An antibody Fv against a DUF5405 domain-containing protein

The starting design is an antibody Fv that sits against a helical stretch of its target, a DUF5405 domain-containing protein, mostly through its heavy-chain loops. All structures and outcomes here are computed, and none has been tested by experiment.

Starting design: VH: EVQLVQSGAEVKKPGSSVKVSCKASGGIFILRPISWVRQAPGQGLEWMGGILPINGRTNYAQKFQGRVTITADESTSTAYMELSSLRSEDTAVYYCARIYSEYGNLYIDSWGQGTLVTVSS VL: NFMLTQPHSVSESPGKTVTISCTRSSGSIGKNFIYWYQQRPGSAPTTVIYRNNERPSGVPDRFSGSIDSSSNSASLTISGLKTEDEADYYCQSSGNSITGLVFGGGTKLTVL

Target: MKIDIGNYRIISDERQFIIQSIGYVTESKVTKKENIGKEKTKNLAYYTSFKNALKYLANKIVLDNDDIKIIMDKLNELERKIDNMEGKHYGRK

The two are predicted to dock like this:
Amino acid sequence: MKIDIGNYRIISDERQFIIQSIGYVTESKVTKKENIGKEKTKNLAYYTSFKNALKYLANKIVLDNDDIKIIMDKLNELERKIDNMEGKHYGRK
Amino acid sequence: EVQLVQSGAEVKKPGSSVKVSCKASGGIFILRPISWVRQAPGQGLEWMGGILPINGRTNYAQKFQGRVTITADESTSTAYMELSSLRSEDTAVYYCARIYSEYGNLYIDSWGQGTLVTVSS
Amino acid sequence: NFMLTQPHSVSESPGKTVTISCTRSSGSIGKNFIYWYQQRPGSAPTTVIYRNNERPSGVPDRFSGSIDSSSNSASLTISGLKTEDEADYYCQSSGNSITGLVFGGGTKLTVL
């Protein structure tokens, strides 16, 4: 699975769920010119349960935003993406 | 798909408190804001407040500030509304509701069945 | 802060058309979406219009919504009135980011 919300991503394999931050390579003294603008990711957390991975991501959305309407919009988007997948895989056991 | 089932009707004396429960099934509880809306007999709908379950963050209408407490229990997928210092004018049907947000606009996409609270001496 | 004002009641005969208004007291009616709820006696409200003029699945196409910026109002229009349309109707908008939901006072629709 792969779900993107804002600057964060949940990916999974058969064993675990991984929370990543999404960034882009910017100009610096050590950056090669051909790499500027490429997507880069950083692994932030690892969970064996989807519920706990989801809590981590939802908390990051809340902590990154001051406006409750923006927070609610992003949480609604996350729920929609999960419902689209869970109709097939996760929430309908 | 998402259903909200509330606790049963209550009869209370003035000065007491009431705590109404709202159990959500379907969807993902921690991601969905829950609001409370009341309706006195023959009156319109009145927003009381809401909660975001992931962190317990609440917002209350100024009319109810200081008397209302809204909480959520993730382990049971249940939200609660407690109203204290009850008066006869608090006699109403209390609804829980699931909030949807889009482009900064809030609306209710699912309603609980309502809980009648009667405050009488 | 703003208020949404609705007529207290409206009535019309079966088969006819009725329009329920929802007037915003300050700021433009178009600044926020308007949502409409139907409440039949003894029941919880249900959504009949969202985003000014969109119908949820299962709502008959005889229900429609509109915005009129010249009168600073929204309208719910019900054509081909049926006796089952007899209900209370509420418009709703968002307040400022912290104030939550703003409801109109409600309109009792009687089908004679």

Numbering is sequential along each chain. Heavy-chain CDR-H1 covers target Leu54, Leu78 and Ile82 and pairs with Glu79, while CDR-H2 meets target Ala58, Val62, Ile68 and Leu75. CDR-H3 lies over target Met72 and hydrogen-bonds to Asp73, Asn76 and Arg80. Each design is made from the best so far, called the template.

What happens on changing light-chain serine 94 to aspartate, in CDR-L3?

Result: Predicted affinity is about the same, and the template stays. Ser94 only grazes target Lys69, whereas Asp94 forms a salt bridge with it, perhaps gaining no more than the charges lose in hydration.

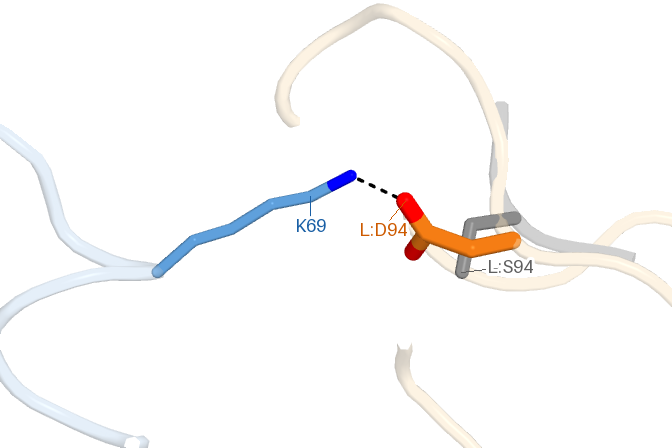
Light-chain serine 94 to aspartate beside target Lys69, with the old side chain gray, the new one orange and the target blue. Throughout, dashed lines are the polar contacts of just the one model drawn; the text counts only contacts that most of the models share.

What about light-chain glycine 95 to tryptophan?

Result: The replacement is predicted to be harmless but is not kept. The backbone hydrogen bond to target Lys69 disappears, and Trp95 finds no lasting partner. A new salt bridge between heavy-chain Arg98 and target Glu79 may compensate.

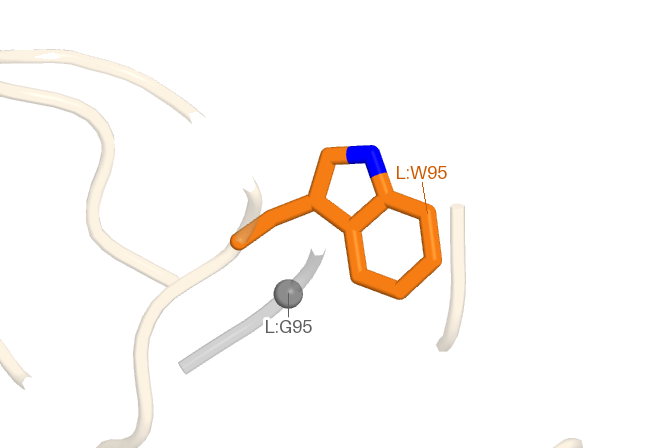
Light-chain glycine 95 to tryptophan, with no target residue near enough to draw.

How does heavy-chain glutamate 102 to tryptophan fare in CDR-H3?

Result: It scores level with the template, which stands. Either residue only brushes target Asp73, suggesting that this side chain matters little.

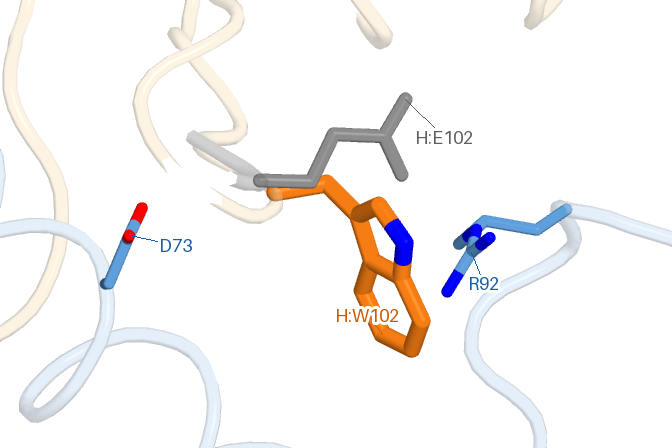
Heavy-chain glutamate 102 to tryptophan, with target Asp73 and Arg92.

What follows from heavy-chain tyrosine 107 to glutamate, in the same loop?

Result: Predicted affinity is higher, and this becomes the template. Tyr107 has no stable partner, but Glu107 forms a salt bridge with Arg92 in the target's tail, the likely source of the gain. Light-chain Tyr50 also settles against that arginine, and heavy-chain Arg98 pairs with target Glu79, although heavy-chain Leu106 leaves target Met72.

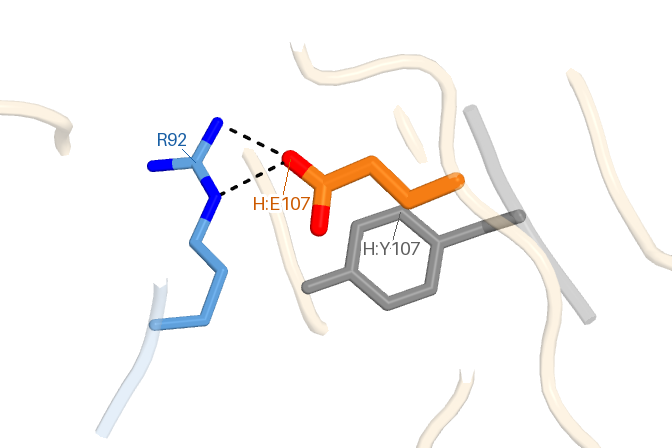
Heavy-chain tyrosine 107 to glutamate, with target Arg92.

What does removing a hydroxyl do, in heavy-chain tyrosine 100 to phenylalanine?

Result: The calculation has no clear preference, so Tyr100 stays. The ring still rests on target Asn76. Its hydrogen bond to target Arg80 goes, as do those from heavy-chain Ser101 and Glu102 to target Asp73, and the contacts do not explain why this costs so little.

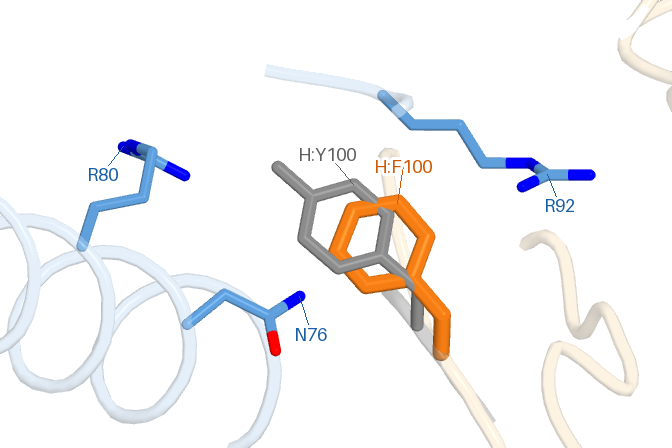
Heavy-chain tyrosine 100 to phenylalanine, with target Asn76, Arg80 and Arg92.

Next door, how does heavy-chain isoleucine 99 to histidine compare?

Result: It scores below the template and is dropped. Ile99 skims target Asn76, while His99 holds no contact. Hydrogen bonds from heavy-chain Tyr100 to target Arg80 and heavy-chain Glu102 to target Asp73 vanish. The previous design tolerates those losses, so the polar ring may instead fit poorly within the loop.

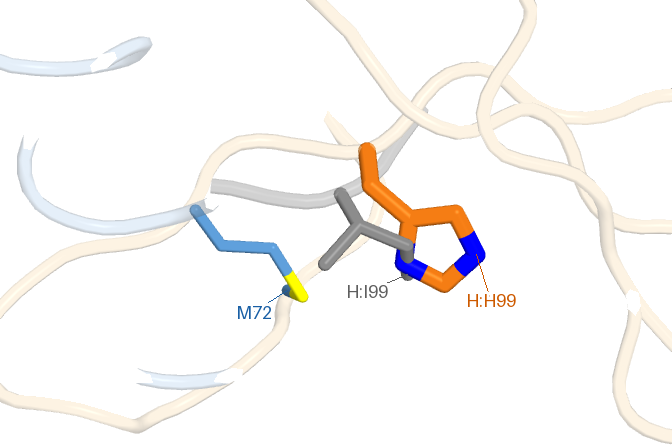
Heavy-chain isoleucine 99 to histidine, with target Met72.

What if heavy-chain glycine 104 to serine is combined with light-chain isoleucine 98 to valine?

Result: This is a better predicted binder, and both replacements enter the template. Ser104 keeps the backbone hydrogen bond to target Asp73, adds another through its hydroxyl and touches target Lys69. The shorter Val98 gives up target Ile68, while heavy-chain Leu106 regains target Met72. The serine's chemistry suits the site, but neither replacement can be credited alone.

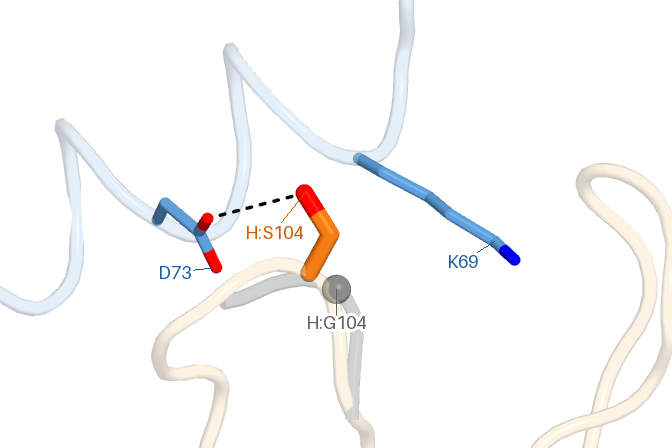
Heavy-chain glycine 104 to serine, with target Lys69 and Asp73.

In CDR-H1, what comes of heavy-chain arginine 32 to tyrosine?

Result: Predicted affinity is lower, so Arg32 remains. Tyrosine still lies against target Glu79 but loses arginine's salt bridge to it and the hydrogen bond to target Asn76. This acidic spot appears to want a positive charge.

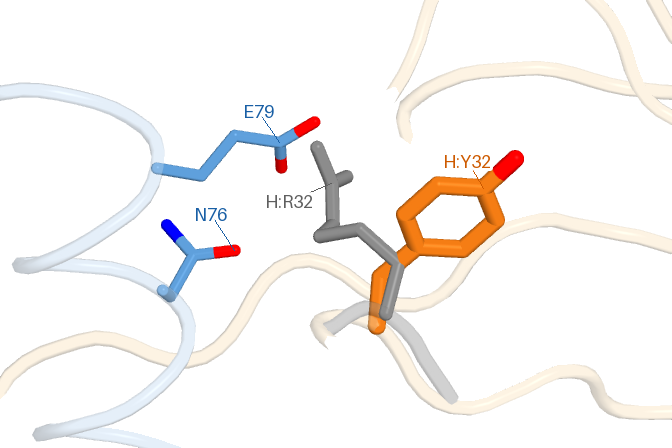
Heavy-chain arginine 32 to tyrosine, with target Asn76 and Glu79.

How does CDR-H3 respond to heavy-chain serine 104 to tyrosine?

Result: The design scores far below the template and is discarded. Tyr104 touches target Lys69 and Ile70 but forfeits both backbone and side-chain hydrogen bonds to Asp73. Heavy-chain Ile28 also loses its backbone bond to target Glu79. Since glycine and serine both reach the aspartate, the ring is probably too bulky to allow that approach.

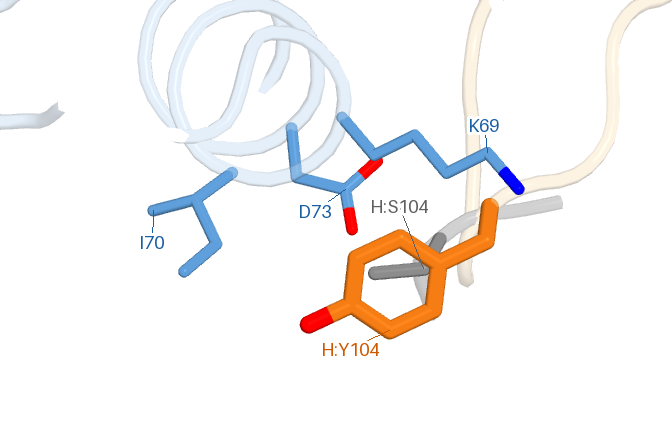
Heavy-chain serine 104 to tyrosine, with target Lys69, Ile70 and Asp73.

In CDR-H2, what is the effect of heavy-chain isoleucine 54 to methionine?

Result: The calculation disfavors it, and Ile54 stays. Both residues meet target Ala58 and Asn59, but neighboring heavy-chain Asn55 loses target Val62. Despite new contacts elsewhere, flexible methionine may support this loop less well than branched isoleucine.

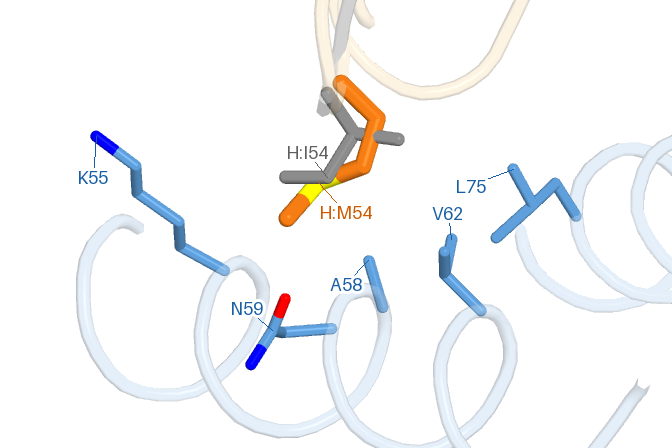
Heavy-chain isoleucine 54 to methionine, with target Ala58, Asn59 and Val62.

What about heavy-chain leucine 52 to isoleucine together with light-chain tyrosine 50 to phenylalanine?

Result: The pair is predicted to be harmful, and neither is kept. In CDR-H2, Ile52 trades target Leu75 for Ile68 and Met72. Framework Phe50 still meets target Arg92 but has no hydroxyl to offer, and heavy-chain Ile28 loses its backbone bond to target Glu79. Either replacement could be responsible.

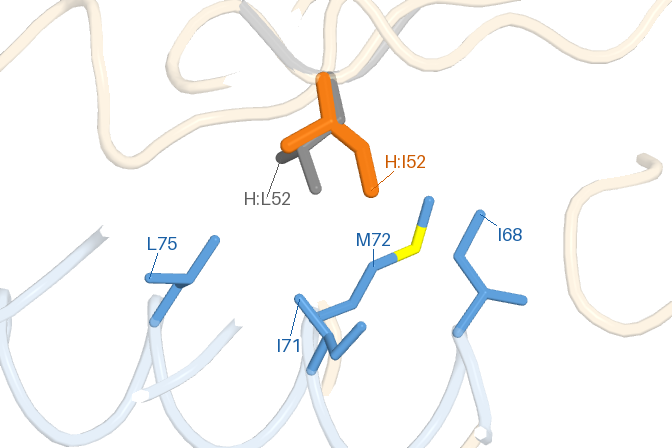
Heavy-chain leucine 52 to isoleucine, with target Ile68, Ile71, Met72 and Leu75.

How does heavy-chain proline 33 to alanine fare in CDR-H1?

Result: It scores above the template and takes its place. Ala33 keeps proline's contact with target Met72, and heavy-chain Ile99 now joins it, although the bond from heavy-chain Ile28 to target Glu79 goes. Removing the ring may let the loops close more snugly around the methionine.

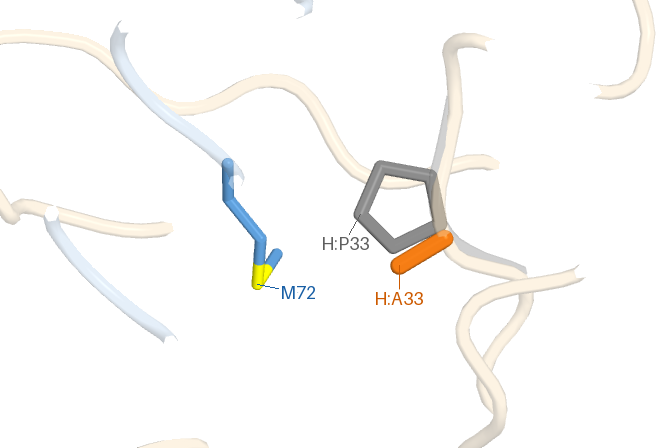
Heavy-chain proline 33 to alanine, with target Met72.

Beside the same methionine, what does heavy-chain leucine 106 to phenylalanine do?

Result: Predicted affinity hardly moves, and Leu106 is retained. Phe106 keeps target Met72 and extends to Lys69, but leucine apparently supplies enough hydrophobic cover already.

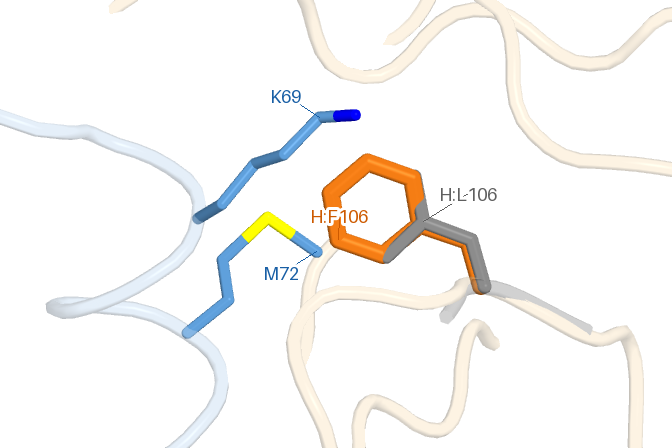
Heavy-chain leucine 106 to phenylalanine, with target Lys69 and Met72.

How does heavy-chain tyrosine 100 to phenylalanine behave on the current template?

Result: Again it is predicted to be harmless and is not adopted. Phe100 lies against target Asn76 and Arg80 without a hydrogen bond, so the hydroxyl seems dispensable.

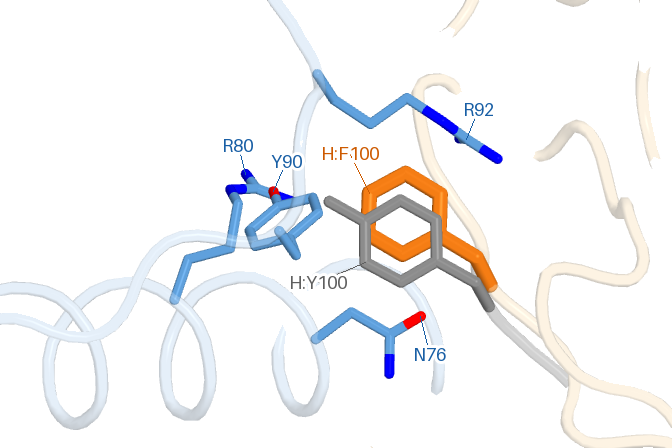
Heavy-chain tyrosine 100 to phenylalanine, with target Asn76, Arg80, Tyr90 and Arg92.

What follows from heavy-chain leucine 31 to tryptophan, in CDR-H1?

Result: It scores about the same, leaving the template unchanged. Trp31 keeps target Leu75, Leu78 and Glu79 and adds Leu54, Ala58 and Ile82, but loses a backbone bond to Asn76. Heavy-chain Ile28 surrenders target Leu54 and Ile82, so the large ring seems mainly to take over its neighbor's work.

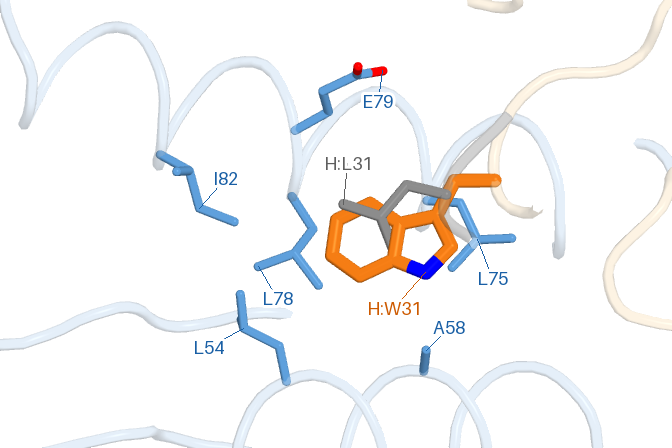
Heavy-chain leucine 31 to tryptophan, with target Leu54, Ala58, Leu75, Leu78, Glu79 and Ile82.

What happens with heavy-chain serine 101 to glutamine, in CDR-H3?

Result: This is a poorer predicted binder, so Ser101 stays. Gln101 keeps target Met72 and Asp73 and bonds to the backbone of Lys69, but loses its own backbone bond to Asn76. Heavy-chain Glu102 and Ser104 lose their backbone bonds to target Asp73, and heavy-chain Ile99 leaves target Met72. The longer side chain probably displaces the loop.

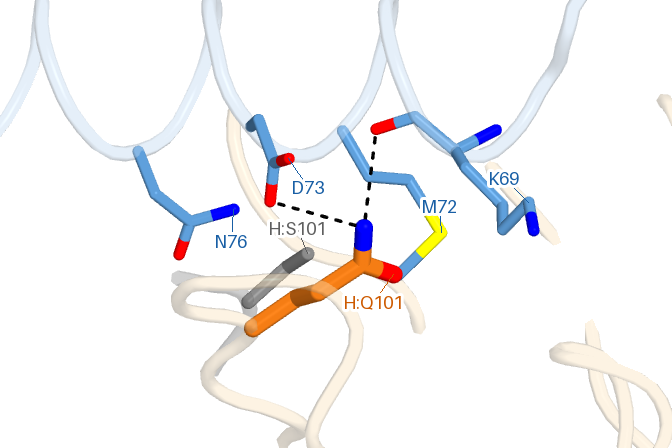
Heavy-chain serine 101 to glutamine, with target Lys69, Met72, Asp73 and Asn76.

The best design overall carries heavy-chain Ala33, Ser104 and Glu107 with light-chain Val98. Its predicted affinity is far higher than that of the start, and its interface is modelled with confidence.

Final design: VH: EVQLVQSGAEVKKPGSSVKVSCKASGGIFILRAISWVRQAPGQGLEWMGGILPINGRTNYAQKFQGRVTITADESTSTAYMELSSLRSEDTAVYYCARIYSEYSNLEIDSWGQGTLVTVSS VL: NFMLTQPHSVSESPGKTVTISCTRSSGSIGKNFIYWYQQRPGSAPTTVIYRNNERPSGVPDRFSGSIDSSSNSASLTISGLKTEDEADYYCQSSGNSVTGLVFGGGTKLTVL

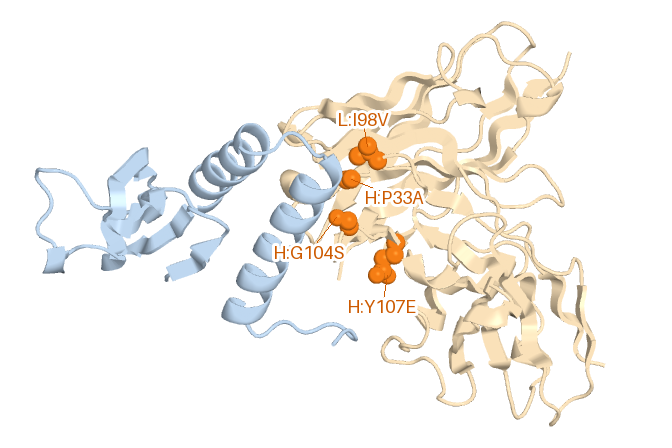
The final complex, with the target pale blue, the binder pale orange and side chains that differ from the start as orange spheres.

Against this target, the predictions favor hydrophobic cover for the helical face, with heavy-chain Ala33, Ile99 and Leu106 around target Met72, and heavy-chain Ile28, Leu31, Leu52 and Ile54 on the adjoining surface. They favor small hydrogen-bonding residues, heavy-chain Ser101 and Ser104, at target Asp73. They also favor matched charges, with heavy-chain Arg32 at target Glu79 and heavy-chain Glu107 at target Arg92.

On the heavy chain, they disfavor bulk at positions 101 and 104, tyrosine in place of the charge at 32, histidine at 99 and methionine at 54. Larger aromatic residues at 31, 102 or 106 bring no predicted gain, even where they touch more of the target.